The bromodomain of the histone acetyltransferase GCN5 from Candida glabrata posed a problem of mixed chemistry. The site combined loops and helices rich in aromatic and aliphatic side chains with polar groups and charges of both signs, so a binder had to cover greasy surface without leaving buried polar atoms unpaired. Every structure and binding effect described here was computed rather than measured.

The target sequence: PKRGPHYAAIQNILVELQNHAAAWPFLRPVNKEEVPDYYEFIKEPMDLSTMELKLENNKYEKMEEFIYDARLVCNNCRLYNGENTSYYKYANRLEKFFNNKVKEI

The starting binder, a 118-residue nanobody: QVQLVESGGGMVQPGGSLRLSCAASGFTLSRHPMSWVRRAPGKGPEWVSTIDWILDEINYADSVKGRFTISRDNAKNTLYLQMNSLKPEDTALYYCAAELGYLGPDHWGQGTQVTVSS

Predicted starting complex, target first:
Amino acid sequence: PKRGPHYAAIQNILVELQNHAAAWPFLRPVNKEEVPDYYEFIKEPMDLSTMELKLENNKYEKMEEFIYDARLVCNNCRLYNGENTSYYKYANRLEKFFNNKVKEI
Amino acid sequence: QVQLVESGGGMVQPGGSLRLSCAASGFTLSRHPMSWVRRAPGKGPEWVSTIDWILDEINYADSVKGRFTISRDNAKNTLYLQMNSLKPEDTALYYCAAELGYLGPDHWGQGTQVTVSS
Repeated sequence: PKRGPHYAAIQNILVELQNHAAAWPFLRPVNKEEVPDYYEFIKEPMDLSTMELKLENNKYEKMEEFIYDARLVCNNCRLYNGENTSYYKYANRLEKFFNNKVKEI
Repeated sequence: QVQLVESGGGMVQPGGSLRLSCAASGFTLSRHPMSWVRRAPGKGPEWVSTIDWILDEINYADSVKGRFTISRDNAKNTLYLQMNSLKPEDTALYYCAAELGYLGPDHWGQGTQVTVSS
């Protein structure tokens, strides 16, 4: 299948996000059986594995679409979790890292 | 499979020291927060200490501050608890615990017994 114009740049950033120490909570979709109310509270779920699937299916035609999803991962975490939790802090660390990578585009 | 195996417990006199170990397998210890928790006879769990490599944070319960030190050896995938100036109230079954899934339940070892008595 044809790769989009941003494929290589997005793939590089996504791999770096997946390897970041603070990324472990965001690698896969939240398990509904373990967190029954999550999907009732979070209307736009997103995770790094879903972003990888979207990239491989050419769903990121514009860089802005990728950036939206990456921010959604962190924003959902901060919306669901209290600001004193470790999860909230992991989201902050991951987004700071992401912001620096976006500046390099 | 995830496994946590505690060791190093035993009997000591008040004022003594022990070092507990927790060997982790089935996951990389340095990628997750790790805790020590204890259960005294007839009581529920009491959090003792947490080390979070991701956030570079170490925290202790007030009852053990200054006496206990949590540490880890990432190459050996092992968590430690150095316990100094032990008191009878430190008598408990000590567990290490790991949070491996986002918003999921903690994983626990079988525990190692620490008994502080004259």

Numbering ran sequentially along each chain, with no antibody scheme. In the starting model, His32 and Pro33 of the binder's CDR1 rested against target Trp24. In CDR2, Asp52, Ile54 and Leu55 gathered around target Tyr90, while Glu57 paired with target Lys89. In CDR3, Glu99, Tyr102 and Leu103 all met target Tyr87, and Pro105 lay against target Glu34. Each candidate was built on the best design so far, the incumbent, and compared with it.

The first candidate, p.Pro33Ser with p.Tyr102Asn, yielded a binder predicted to grip the target far less firmly than the incumbent. Binder Pro33 had leaned on target Trp24, while binder Tyr102 had contacted target Pro25, Val30 and Tyr87 and hydrogen-bonded to Asn81. The candidate could not be placed reliably. Both edits traded a ring for a small polar group, plausibly costing nonpolar contact, but their effects could not be separated.

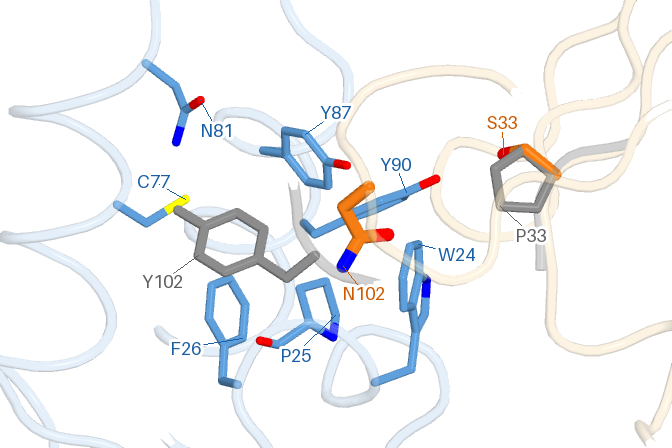
Edits p.Pro33Ser and p.Tyr102Asn overlaid on the incumbent's pose, with old side chains gray, new ones orange and target residues, including Trp24, Asn81 and Tyr87, blue. The close-ups each come from a single predicted structure, whose polar contacts are dashed; a bond that most other predictions lack is treated as absent in the text.

With p.Gly101Glu in CDR3, predicted engagement of the target waned sharply. Binder Gly101 had only grazed target Trp24 and Tyr87, and no dependable pose emerged for the glutamate. One possible cause was repulsion between the new carboxylate and target Glu34.

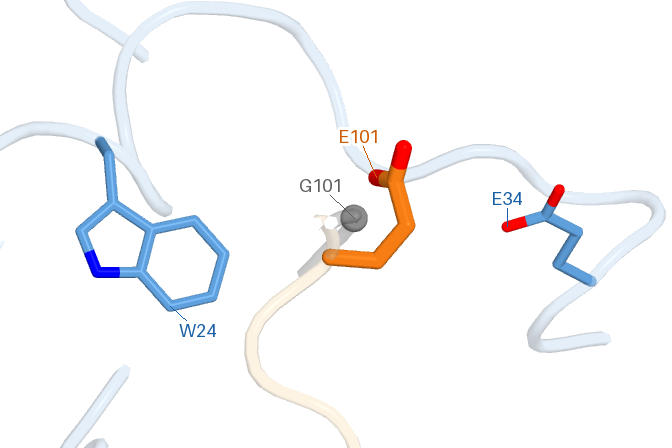
Edit p.Gly101Glu overlaid on the incumbent's pose, with target Trp24 and Glu34.

The candidate carrying p.Asp52Glu and p.Glu57Arg was modelled as a much weaker binder than the incumbent. Binder Asp52 had touched and hydrogen-bonded to target Tyr90, and binder Glu57 had formed a salt bridge with target Lys89. The new contacts were uncertain. A longer acid could have misplaced the hydrogen bond, and arginine would have faced a like charge, but neither edit was tested alone.

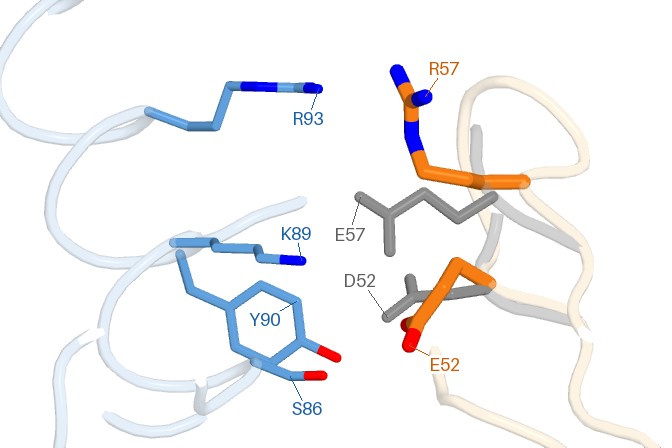
Edits p.Asp52Glu and p.Glu57Arg overlaid on the incumbent's pose, with target Ser86, Lys89, Tyr90 and Arg93.

Combining p.His32Phe and p.Leu103Tyr led to a large loss of predicted affinity. Binder His32 had lain against target Trp24. Binder Leu103 had nestled among target Val35, Tyr38, Tyr80 and Tyr87, its backbone hydrogen-bonding to the last. The model gave no trustworthy arrangement for the pair. Tyrosine may have been too bulky for the leucine's niche, although the CDR1 edit could also have been responsible.

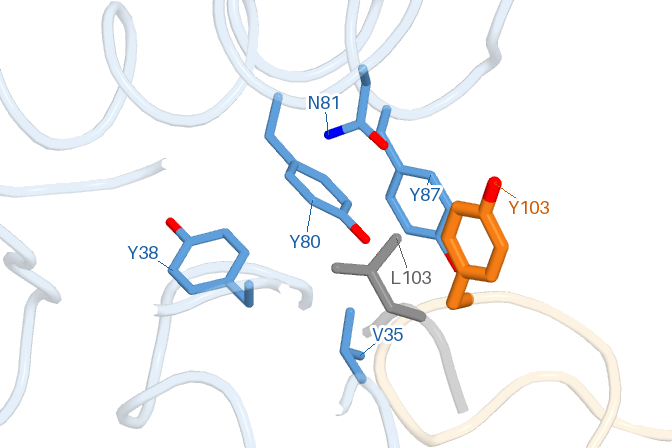
Edit p.Leu103Tyr among target Val35, Tyr38, Tyr80, Asn81 and Tyr87.

The edit p.Gly101Lys produced a binder expected to hold the target more firmly than the incumbent. Where glycine had offered almost no contact, lysine lay along target Glu34 and formed a salt bridge with it, although binder Ile54 lost its contact with target Trp24. Charge complementarity was the likely explanation, since it also fitted the poor result for glutamate at this position. This candidate became the incumbent.

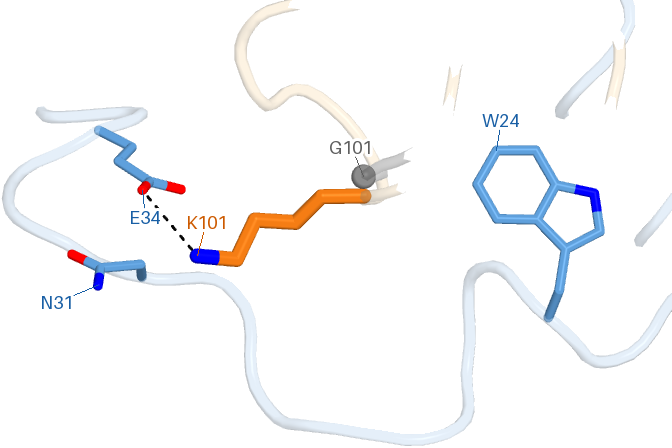
Edit p.Gly101Lys with target Trp24, Asn31 and Glu34.

Computed engagement by the p.Glu99Asp candidate fell steeply. Binder Glu99 had contacted target Trp24 and Tyr87 and hydrogen-bonded to the latter, whereas the aspartate version had no credible pose. Aspartate kept the charge but was one methylene shorter, which may have made the bond harder to form in the loop as it then stood.

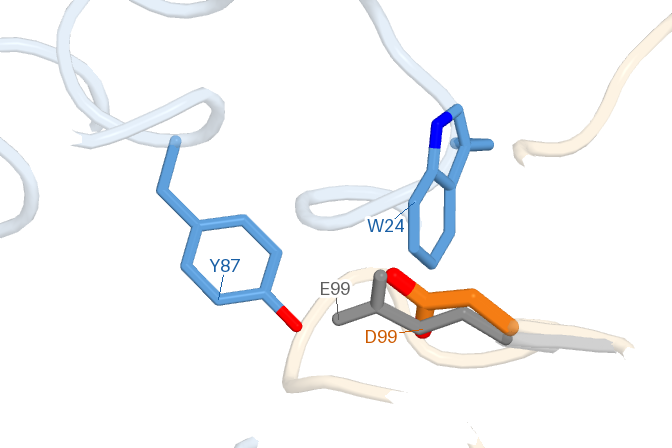
Edit p.Glu99Asp overlaid on the incumbent's pose, with target Trp24 and Tyr87.

The p.Tyr102Phe candidate was predicted to be a far weaker binder than the incumbent. Phenylalanine still touched target Pro25, Val30 and Tyr87 and added Tyr38 and Cys77, but the hydrogen bond to target Asn81 disappeared, and binder Leu103 lost target Tyr38. Because only a hydroxyl had been removed, the result suggested that this polar anchor was worth more than extra nonpolar contact.

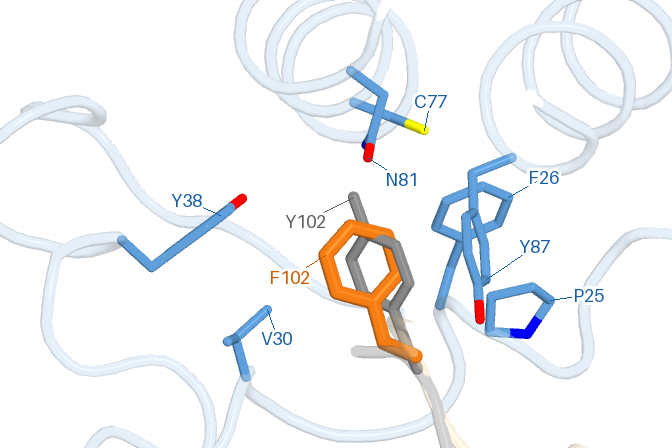
Edit p.Tyr102Phe with target Pro25, Val30, Tyr38, Cys77, Asn81 and Tyr87.

In CDR2, p.Leu55Phe brought a heavy loss of predicted affinity. Binder Leu55 had fitted among Ser86, Lys89, Tyr90 and Arg93 on a target helix. No secure placement was found with phenylalanine, whose larger, rigid ring perhaps could not settle between those side chains.

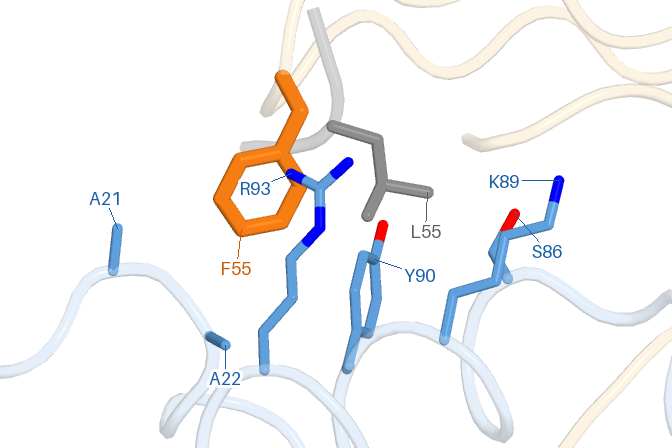
Edit p.Leu55Phe with target Ser86, Lys89, Tyr90 and Arg93.

Together, p.Tyr102Ile and p.Leu103Phe gave a binder with a much looser modelled grip than the incumbent's. The original CDR3 pair had shared target Val30 and Tyr87, with the tyrosine also bonding to target Asn81. The replacements could not be located with confidence. Isoleucine had no hydroxyl for that bond, and phenylalanine may have crowded the leucine's space, so either could have contributed.

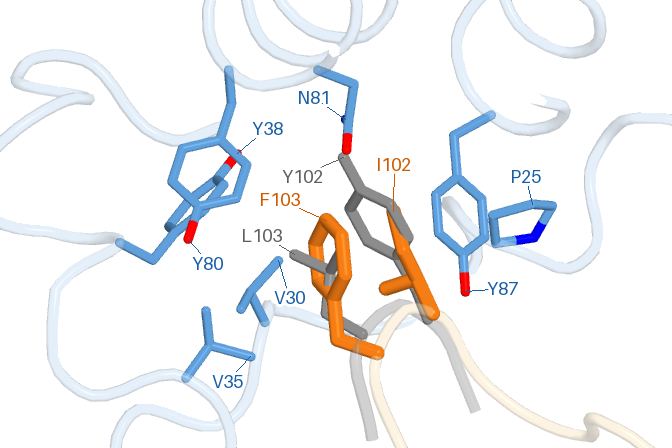
Edits p.Tyr102Ile and p.Leu103Phe with target Val30, Tyr38, Tyr80, Asn81 and Tyr87.

With p.Gly104Ala and p.Asp106Glu, predicted engagement of the target intensified. Binder residue 104 only brushed target Glu34 before and after, and residue 106 made no lasting target contact in either form, so the contacts did not explain the gain. Alanine might have restricted the flexibility of CDR3, but neither edit could be credited alone. Both joined Lys101 in the new incumbent.

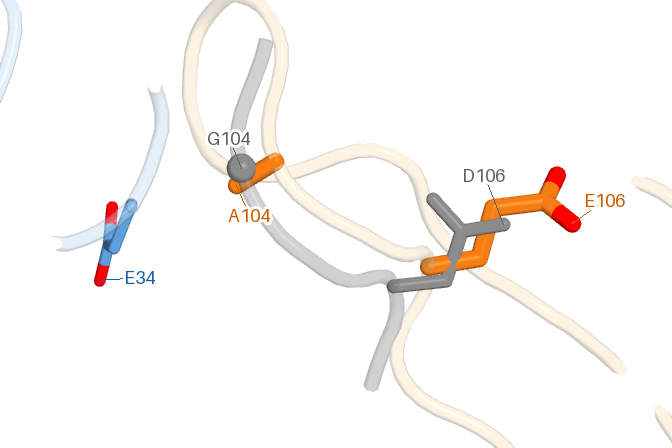
Edits p.Gly104Ala and p.Asp106Glu with target Glu34.

The candidate bearing p.His32Lys and p.Asp52Leu was computed to be a far poorer binder than the incumbent. The old residues had met target Trp24 and Tyr90 respectively, and the positions of the new ones remained unresolved. Lysine lacked a flat ring to lay against the tryptophan, and leucine's side chain could not hydrogen-bond to the tyrosine. Either might have accounted for the loss.

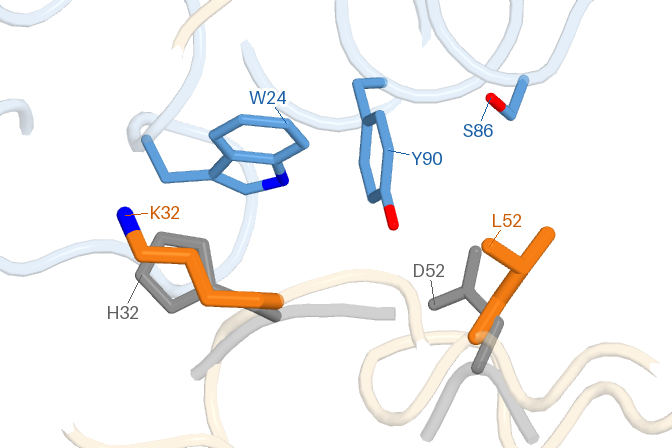
Edits p.His32Lys and p.Asp52Leu with target Trp24, Ser86 and Tyr90.

Pairing p.Leu55Val with p.Leu103Met resulted in a large drop in predicted affinity. Binder Val55 kept target Tyr90 but no longer reached Ser86, Lys89 or Arg93. Binder Met103 retained the leucine's partners, including the backbone hydrogen bond to target Tyr87. The contacts pointed toward the shortened residue 55, though a cost from the more flexible methionine could not be excluded.

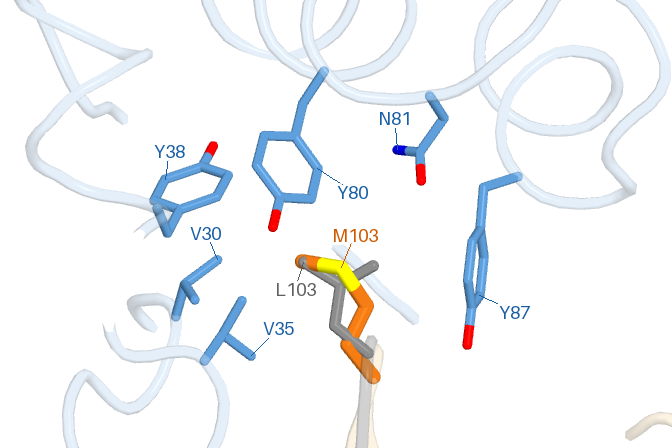
Edit p.Leu103Met among target Val30, Val35, Tyr38, Tyr80 and Tyr87.

The edit p.Tyr102Met yielded a binder predicted to grip less firmly than the incumbent. Methionine kept target Pro25 and Tyr87 but gave up Val30 and the hydrogen bond to Asn81. Binder Pro105 gained contact with target Glu34 as binder Lys101 stopped lying against it, and binder Leu103 lost target Val30. As with phenylalanine, hydrophobic surface apparently could not replace the tyrosine's combination of ring and hydroxyl.

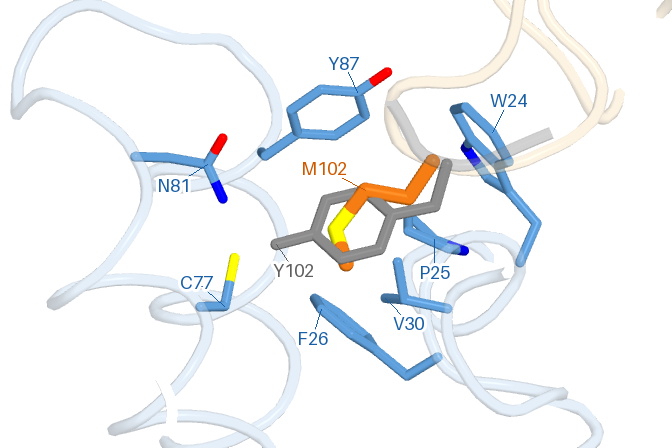
Edit p.Tyr102Met with target Pro25, Val30, Asn81 and Tyr87.

Modelled engagement by the p.Leu100Phe candidate waned. This CDR3 position only skimmed target Trp24 with either side chain. The larger ring gained no new partner, and the contacts left the decline unexplained.

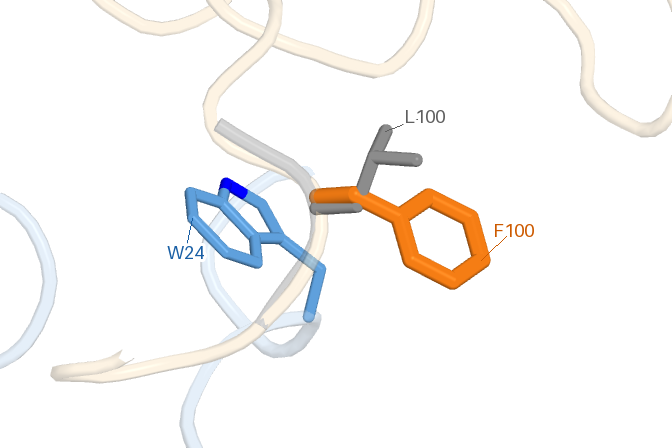
Edit p.Leu100Phe with target Trp24.

The p.His32Leu candidate was a much weaker binder than the incumbent in the prediction. Leucine still lay against target Trp24, so no lost contact accounted for the result. Histidine's flat, polar ring may have suited the indole, or supported the shape of CDR1, in a way that a branched aliphatic group did not.

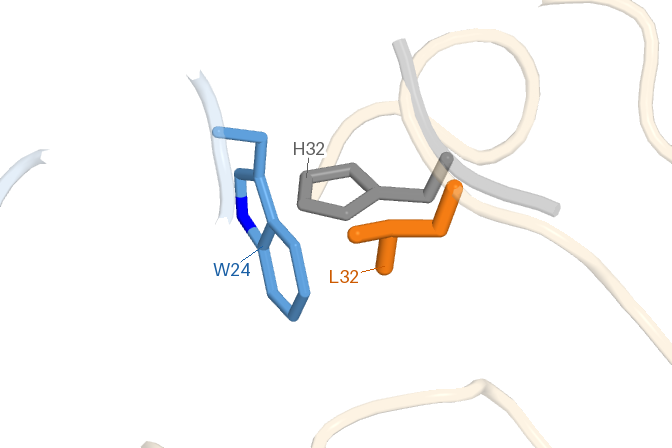
Edit p.His32Leu with target Trp24.

Tried again on the incumbent that now carried Ala104 and Glu106, p.Glu99Asp gave a gain in predicted affinity. Binder Asp99 kept the contact with target Trp24 and the hydrogen bond to Tyr87, though it no longer pressed against that tyrosine, and binder Tyr102 picked up target Phe26. The same edit had fared very badly before positions 104 and 106 changed, which suggested that the altered loop accommodated the shorter acid. The edit was kept.

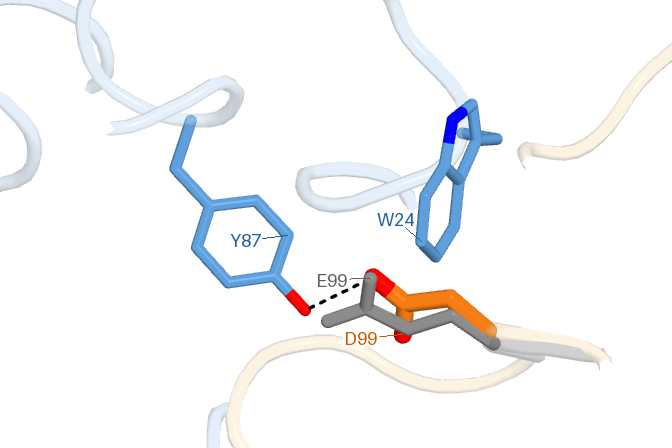
Edit p.Glu99Asp with target Trp24 and Tyr87.

That candidate was the best overall, combining p.Glu99Asp, p.Gly101Lys, p.Gly104Ala and p.Asp106Glu, all in CDR3. It was predicted to bind far better than the starting design, and its interface was modelled with confidence.

The final sequence: QVQLVESGGGMVQPGGSLRLSCAASGFTLSRHPMSWVRRAPGKGPEWVSTIDWILDEINYADSVKGRFTISRDNAKNTLYLQMNSLKPEDTALYYCAADLKYLAPEHWGQGTQVTVSS

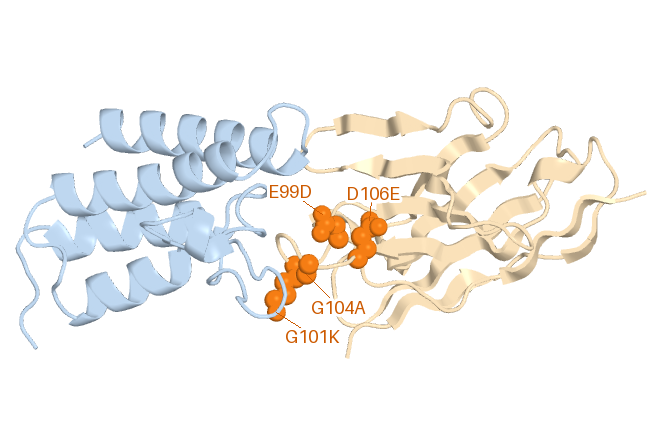
The whole final complex, with the target pale blue, the binder pale orange and the side chains that differ from the start as orange spheres.

The predictions favored a CDR3 with tyrosine at 102 to reach target Asn81 and leucine at 103 among the target's valines and tyrosines. They also favored lysine at 101 opposite target Glu34 and an acid at 99 bonded to target Tyr87, with aspartate preferred only once Ala104 and Glu106 were present. Outside CDR3, the best design kept His32 and Pro33 against target Trp24, Asp52, Ile54 and a medium-sized Leu55 around target Tyr90, and Glu57 opposite target Lys89. The evidence at binder positions 33, 52, 57 and 103 came only from paired edits, and Ile54 was never varied.

The predictions disfavored an acid at binder position 101, loss of the hydroxyl at 102, leucine at 32, and phenylalanine at 55 or 100. Despite its aromatic surface, this site appeared to reward preserved hydrogen bonds, matched charges and closely fitted side chains over added hydrophobic bulk.